Biochemist: A loop proline sits near an exposed strand on our target, a phosphoesterase from Bacillota.

The target reads: MSAEIIIASDSHGRSDVLHQLQKAYPEADLFLHCGDLEDSPTKFPGWVFVRGNNDWEPDMPEDRVLKIMNHKIYVCHSHRLPYRDKDKALAVRALENGCDIAIYGHTHVSKIERVNGVLEINPGSLLFPRDGNPPSYARLIFHDDGQTEAEIIFEPDWPFQESREDKKKNRGWNWFW

The starting 63-residue minibinder reads: MDDELEIAIRAVIRSVTDPEELQERLEAVLQAYSARHEIDVSEFKMADKLLQAAEAEIERARQ

This is the structural model for those sequences.
């Protein structure tokens, strides 16, 4: 039986997208948010979170380990990892925890790469990418044959539309002041 | 596989008849599990599906 994780990060108060992702992927095994939610995690009971540098809720863990099929996944926001060689530092953290996959956020730059045998995934930002790409999330799929597939889904290809009210809010205060 | 979360969800479903209380308690159990450092995804998925099924039955009973 295959399994799927929907991965988002750095939503910075654009919280309606989390509900839209749940509606769009009713068969997903997990919804993972890699930090900088800037909202209450209790509003999103089907989501699993790690703490970003802008999160204020006291109960968000700094990092996590996910167990799925024959894989272990290390998750952190990465704001406490070194700026230089962050990818190598992340791979070290994953290997120290027995993980073959690491998922992170913070940079607002979507990326899928293998570093020292660890599959590293950054879903990008749901609000403000810093690399000229549109907002994004990721899909991580584990196939029964042992293959692992990861994909970045950019906003033009999202399976849902943002409401008019949410568009006004996302263009308003958070990024133009 | 550890069925601890599934057992907790089913116990709440059996013991609570008020729809708003049931939803609140099921969400609280799932949220408490999601605060753990280590998450078994298949266990979390099953609990989330049980919560969704209970919510749907509560909604149907209200109609």
């Amino acid at each position: 039986m295959s399994a799927e994780i929907i991965i988002a990060s750095d939503s910075h108060g654009r919280s309606d997208v989390l509900h839209q992702l749940q509606k769009a992927y009713p068969e997903a095994d997990l919804f993972l948010h890699c930090g900088d939610l800037e909202d209450s995690p209790t509003k999103f009971p089907g989501w699993v979170f790690v703490r970003g540098n802008n999160d204020w809720e006291p109960d968000m863990p700094e990092d996590r380990v996910l167990k799925i099929m024959n894989h272990k996944i290390y998750v952190c926001h990465s704001h406490r990892l070194p700026y230089r060689d962050k990818d190598k530092a992340l791979a070290v953290r994953a290997l120290e925890n027995g993980c073959d996959i690491a998922i992170y956020g913070h940079t607002h730059v979507s990326k899928i790469e293998r570093v020292n045998g660890v599959l590293e995934i950054n879903p990008g930002s749901l609000l403000f990418p810093r690399d000229g790409n549109p907002p994004s999330y990721a899909r991580l799929i584990f196939h029964d044959d042992g293959q692992t597939e990861a994909e970045i889904i950019f906003e033009p290809d999202w399976p849902f539309q943002e409401s008019r009210e949410d568009k006004k809010k996302n263009r308003g205060w958070n990024w133009f002041w | 596989m550890d069925d601890e979360l599934e057992i907790a969800i089913r116990a709440v479903i059996r013991s609570v008849t008020d729809p708003e209380e049931l939803q609140e308690r099921l969400e609280a159990v799932l949220q408490a599990y999601s605060a753990r450092h280590e998450i078994d995804v298949s266990e979390f998925k099953m609990a989330d599906k049980l919560l969704q099924a209970a919510e749907a039955e509560i909604e149907r009973a209200r109609q």

How do they meet?

Structural biologist: Binder Leu30 rests on that proline, Pro45, while binder His37, Ile39 and Val41 pair backbones with the target strand at Val65 and Lys67. Every structure and binding outcome here is computed, not measured.

Biochemist: The first step is Leu5→Phe + Ser42→Pro + Lys49→Arg. What do the old residues touch?

Structural biologist: Only Lys49 reaches the target, grazing its Glu27. The set is predicted to boost binding and becomes the incumbent, our best design so far. Arg49 forms a salt bridge with that glutamate, and Pro42 brushes target Lys67. The charge pairing may explain the gain, though no edit is isolated.

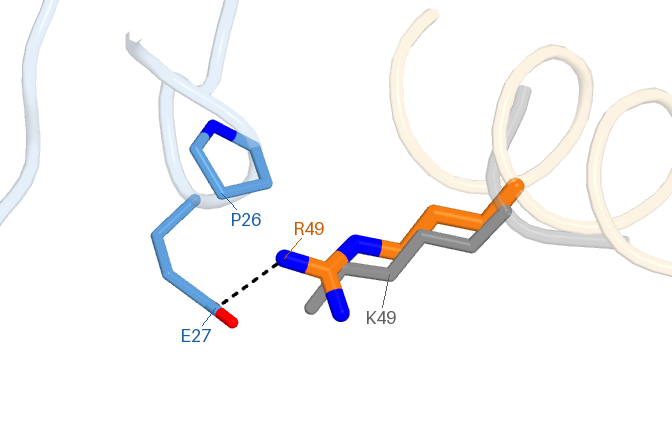
Lys49→Arg near target Pro26 and Glu27, with the old side chain gray, the new orange and target residues blue. In every panel, a dashed line is a polar contact in that particular model; the discussion ignores those that don't recur across predictions.

Biochemist: What about Gln31→Asp + Phe44→Leu?

Structural biologist: Gln31 grazes target Thr42, while Phe44, in helix 3, lies against target Leu30, Gly46 and Val48. The modelled interaction gets weaker. Asp31 has no lasting contact, Leu44 only skims the patch, and Arg49's salt bridge disappears. Leucine probably fills the space less well than a ring.

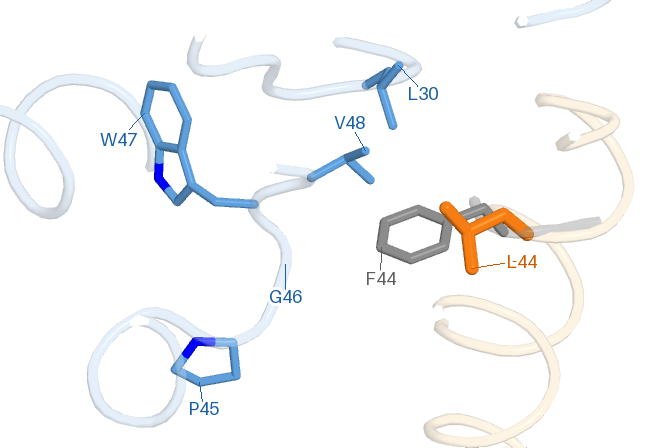
Phe44→Leu beside target Leu30, Gly46 and Val48.

Biochemist: And Glu27→Asp + Gln31→Arg + Phe44→Leu?

Structural biologist: This alters the same two positions plus binder Glu27, which brushes target Pro45. It is predicted to be harmful. Neither Asp27 nor Arg31 holds a contact, and Leu44 again sits loosely, making that shared edit the likeliest cause.

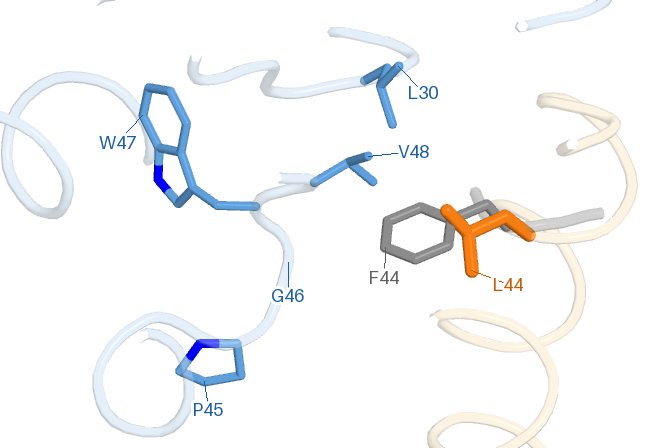
Phe44→Leu with target Leu30 and Pro45 through Val48.

Biochemist: How does Ile13→Val + Leu22→Arg fare?

Structural biologist: These positions, in helices 1 and 2, do not engage the target. The pair is predicted to be harmless, with no gain, so the incumbent stays. Neither replacement finds a partner, which probably explains it.

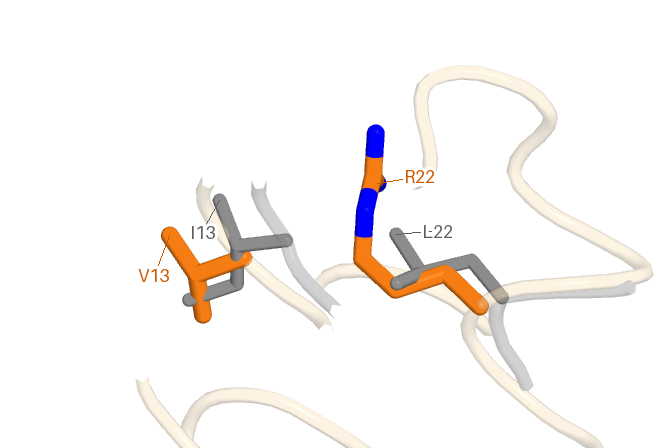
Ile13→Val + Leu22→Arg, with no target residue close enough to draw.

Biochemist: What happens with His37→Tyr + Arg49→Ile?

Structural biologist: His37, in a loop, hydrogen-bonds to target Asp63 and lies along Arg64 and Val65; Arg49 pairs with target Glu27. Predicted binding diminishes sharply. No reliable pose emerges, so I can only suspect the bulkier ring, the lost charge, or both.

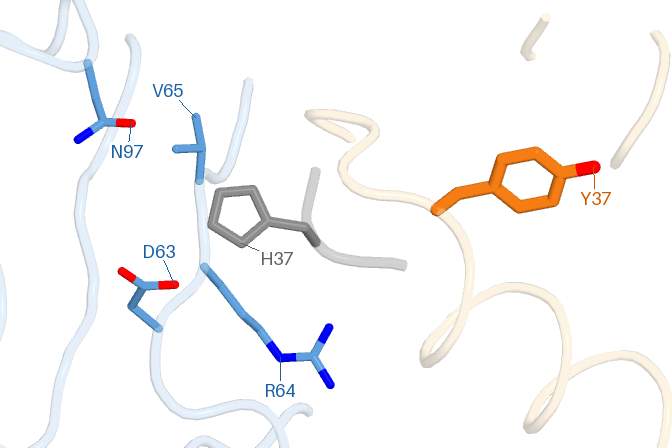
His37→Tyr overlaid on the earlier pose, near target Asp63, Arg64 and Val65.

Biochemist: And Leu30→Ile + Val41→Glu?

Structural biologist: Binder Leu30 covers target Pro45, and Val41 nestles among target Asp29, Leu30, Lys67 and Ile68. This is predicted to be very harmful, leaving the binder's placement uncertain. Burying a carboxylate beside an aspartate could be costly, but the isoleucine may contribute too.

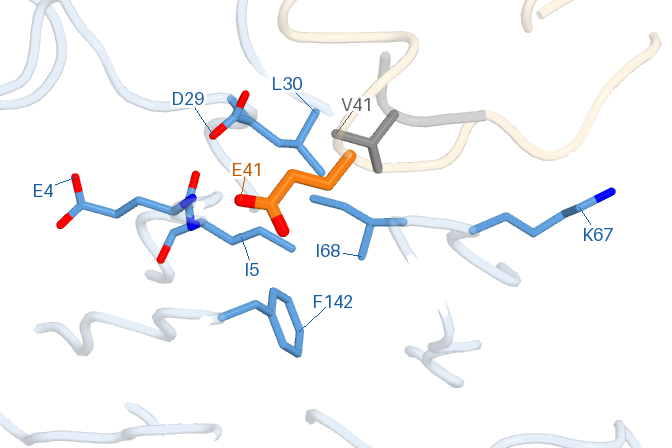
Val41→Glu overlaid on the earlier pose, near target Asp29, Leu30, Lys67 and Ile68.

Biochemist: What of Ile9→Leu + His37→Pro + Glu38→Thr?

Structural biologist: Ile9 is off the interface, His37 bonds to target Asp63, and Glu38 leans on target Val65. Predicted binding is about unchanged, and the incumbent stands. Pro37 retains only the backbone bond to Val65, while Thr38 meets target Val65 and Lys67. Backbone pairing may matter more here than the histidine ring.

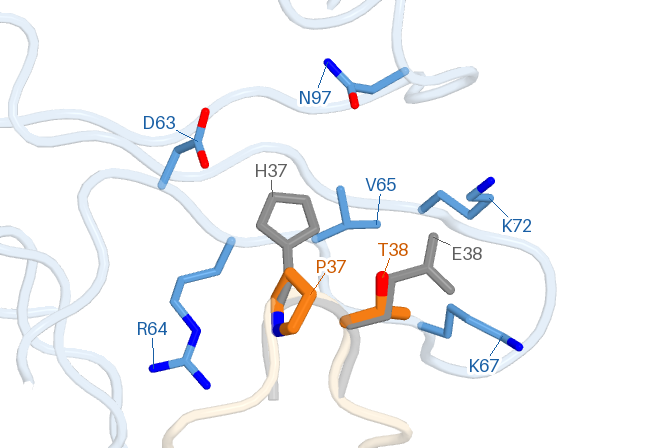
His37→Pro + Glu38→Thr along target Asp63, Val65 and Lys67.

Biochemist: Next comes Ile39→Val + Lys45→Tyr.

Structural biologist: Ile39, on the binder's strand, presses against target Leu66, and Lys45 forms a salt bridge with target Asp29. The modelled interaction gets much weaker, with no trustworthy pose. Tyrosine cannot replace the charge and valine offers less surface, so either could be responsible.

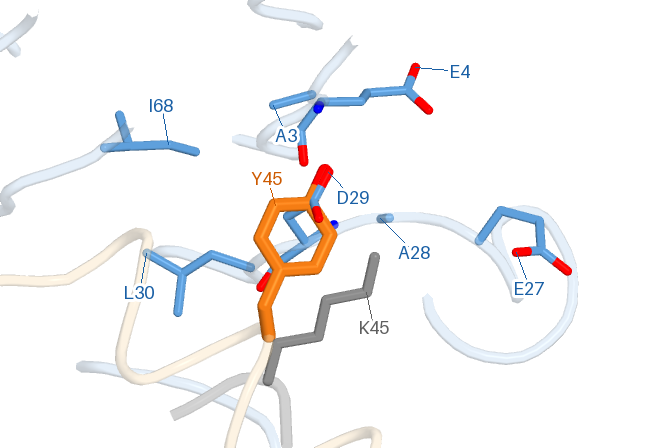
Lys45→Tyr overlaid on the earlier pose, near target Glu27, Ala28 and Asp29.

Biochemist: And Ser34→Ala + Asp48→Tyr?

Structural biologist: Ser34's backbone bonds to target Arg64, while Asp48 just reaches target Gly46. The pair is predicted to be helpful and joins the incumbent. Ala34 keeps the backbone bond; Tyr48 covers that glycine and hydrogen-bonds to target Gln22. Glycine leaves room for a flat ring, a plausible source of the gain.

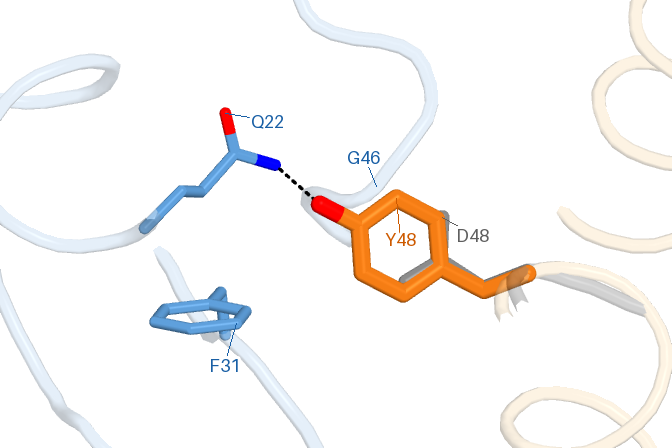
Asp48→Tyr near target Gln22, Phe31 and Gly46.

Biochemist: What does Leu22→Arg + Glu27→Leu do?

Structural biologist: Leu22 has no partner, and binder Glu27 skims target Pro45. The modelled interaction gets stronger, and both edits carry forward. Leu27 settles onto the proline's nonpolar ring. That seems the likelier cause, since Arg22 makes no lasting contact and appeared in an earlier neutral pair.

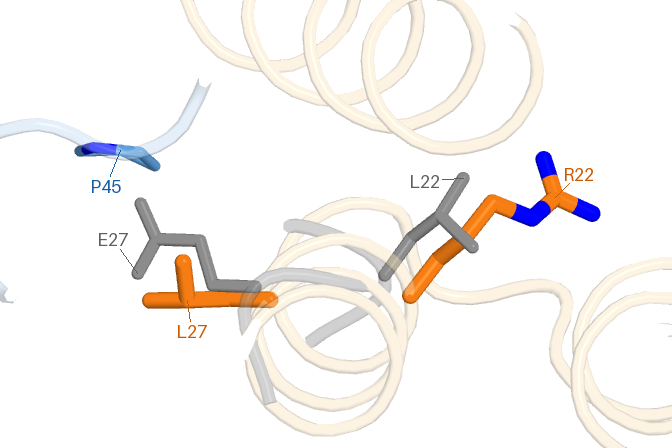
Leu22→Arg + Glu27→Leu with target Pro45.

Biochemist: How about Glu38→Asn + Ile39→Val?

Structural biologist: Glu38 lies across target Val65 and Lys67, and Ile39 against target Leu66. This step is predicted to diminish binding. Asn38 hardly reaches Val65, whereas Val39 preserves the backbone pairing and touches target Arg64 and Leu66. Asparagine's looser packing and lower preference for strands may be to blame.

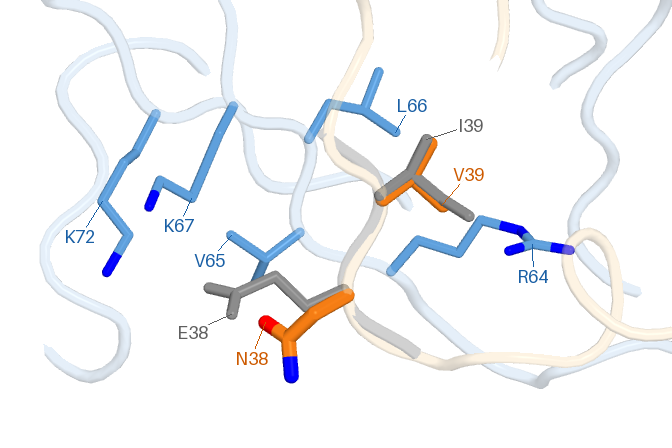
Glu38→Asn + Ile39→Val along target Arg64 through Lys67.

Biochemist: And Arg36→Gln + Tyr48→Asp?

Structural biologist: Arg36's backbone bonds to target Arg64; Tyr48 engages target Gln22, Pro45 and Gly46. Predicted binding falls steeply, and no dependable pose remains. Glutamine could supply the same backbone bond, so I suspect mainly the loss of tyrosine.

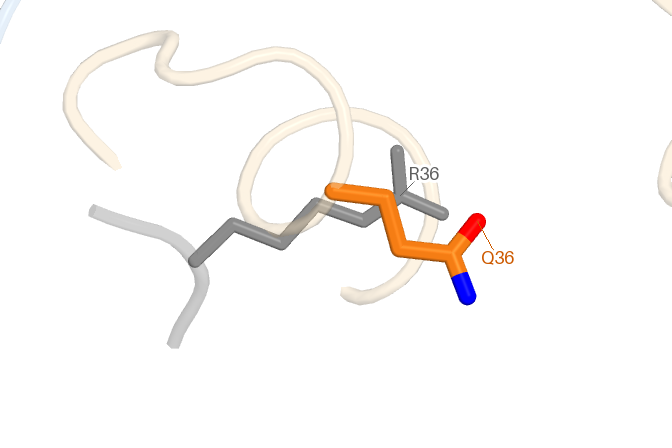
Arg36→Gln overlaid on the earlier pose, with no target residue close enough to draw.

Biochemist: What follows from Arg36→Ser + Glu38→Thr + Phe44→Met?

Structural biologist: Arg36 and Glu38 line the target strand, and Phe44 covers target Leu30, Gly46 and Val48. The trio is predicted to be harmful. All three replacements keep the same partners, so the contacts do not explain the decline.

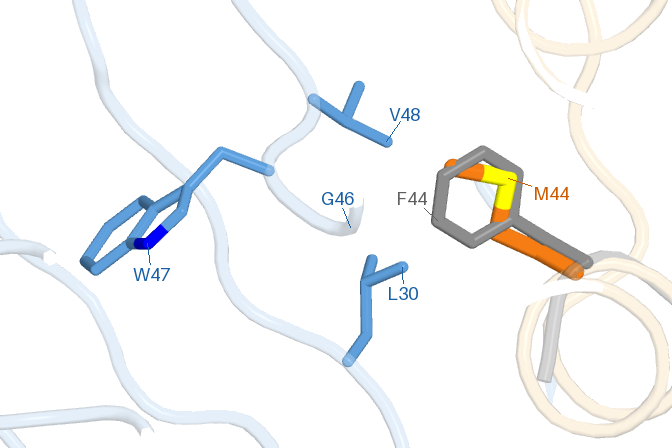
Phe44→Met against target Leu30, Gly46 and Val48.

Biochemist: And Ala34→Trp + Lys45→His + Arg49→Ile?

Structural biologist: Ala34 bonds to target Arg64, Lys45 pairs with target Asp29, and Arg49 now bonds to target Pro26's backbone. The modelled interaction gets far weaker. Trp34 adds packing on target Pro41, Thr42 and Pro45, but His45 trades the salt bridge for hydrogen bonds to the target backbone, and Ile49 disengages. Losing two positive charges beside an acidic loop may outweigh the added surface.

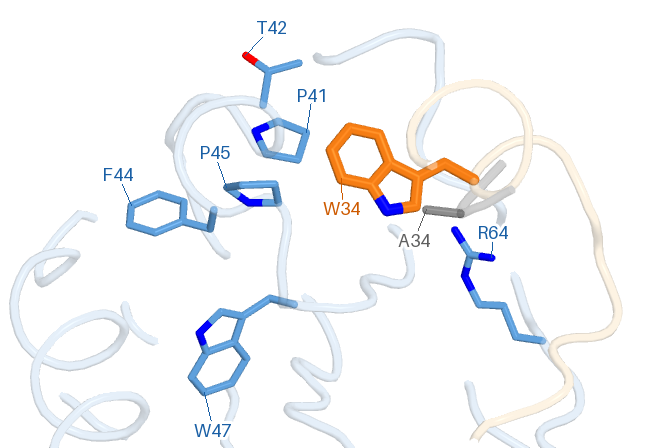
Ala34→Trp near target Pro41, Thr42, Pro45 and Arg64.

Biochemist: What about Glu38→Thr + Phe44→Tyr?

Structural biologist: Glu38 touches target Val65 and Lys67, and Phe44 occupies its nonpolar patch. The pair is predicted to be harmless but no better, so it is not kept. The packing persists, and Tyr44 bonds to the backbone of target Gly46 and Trp47, perhaps just repaying the cost of burying its hydroxyl.

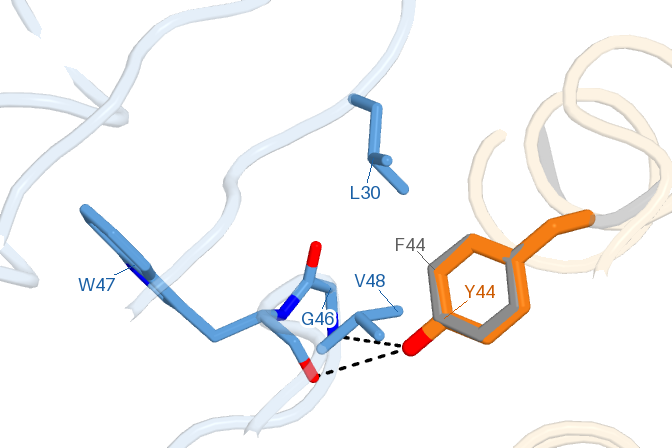
Phe44→Tyr beside target Leu30, Gly46, Trp47 and Val48.

Biochemist: And Phe44→Trp + Arg49→Trp?

Structural biologist: Phe44 fills that same patch, and Arg49 reaches target Pro26. These edits are predicted to diminish binding greatly. Without a credible pose, crowding by the large rings and loss of charge are only guesses.

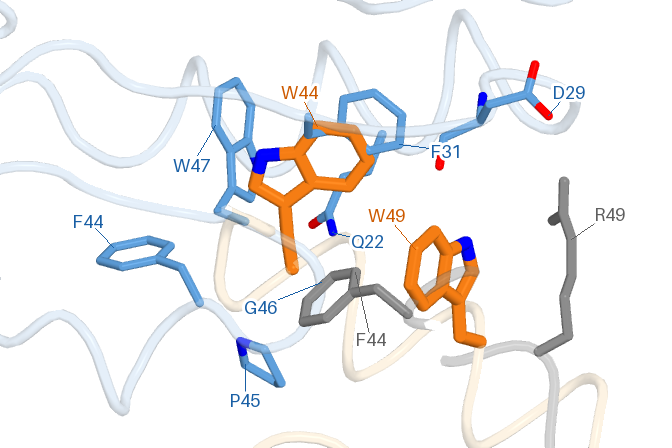
Phe44→Trp + Arg49→Trp overlaid on the earlier pose, near target Gln22, Asp29, Pro45 and Gly46.

Biochemist: Which design comes out best?

Structural biologist: The incumbent carrying Leu5→Phe + Leu22→Arg + Glu27→Leu + Ser34→Ala + Ser42→Pro + Asp48→Tyr + Lys49→Arg. Its predicted binding is far better than the start's, and its interface is modelled with confidence.

It reads: MDDEFEIAIRAVIRSVTDPEERQERLLAVLQAYAARHEIDVPEFKMAYRLLQAAEAEIERARQ

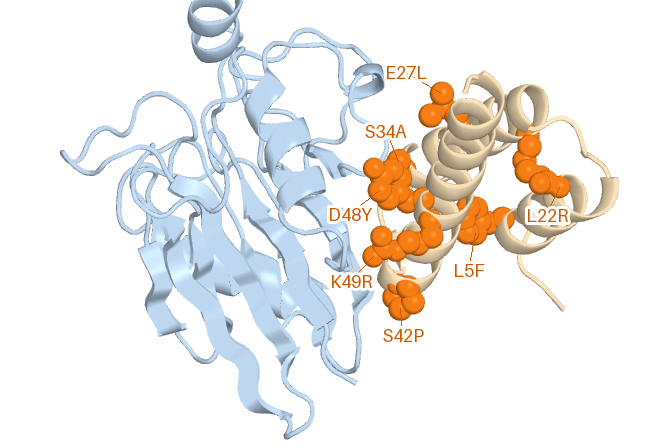
The final complex, with the target pale blue, the binder pale orange and side chains that differ from the start as orange spheres.

Biochemist: So what does this target want from a binder?

Structural biologist: The predictions favor backbone pairing through binder positions 37, 39 and 41, with nonpolar Ile39 and Val41 and either glutamate or threonine at 38. They favor leucines at 27 and 30 over target Pro45, phenylalanine or tyrosine at 44, and tyrosine at 48 reaching target Gln22. Binder Lys45 and Arg49 suit the target's acidic loop.

Because the edits come in groups, the cautions are inferences: avoid leucine, methionine or tryptophan at 44, acids at 41 or 48, asparagine at 38, a shorter side chain at 39, and removing the positive charges at 45 and 49.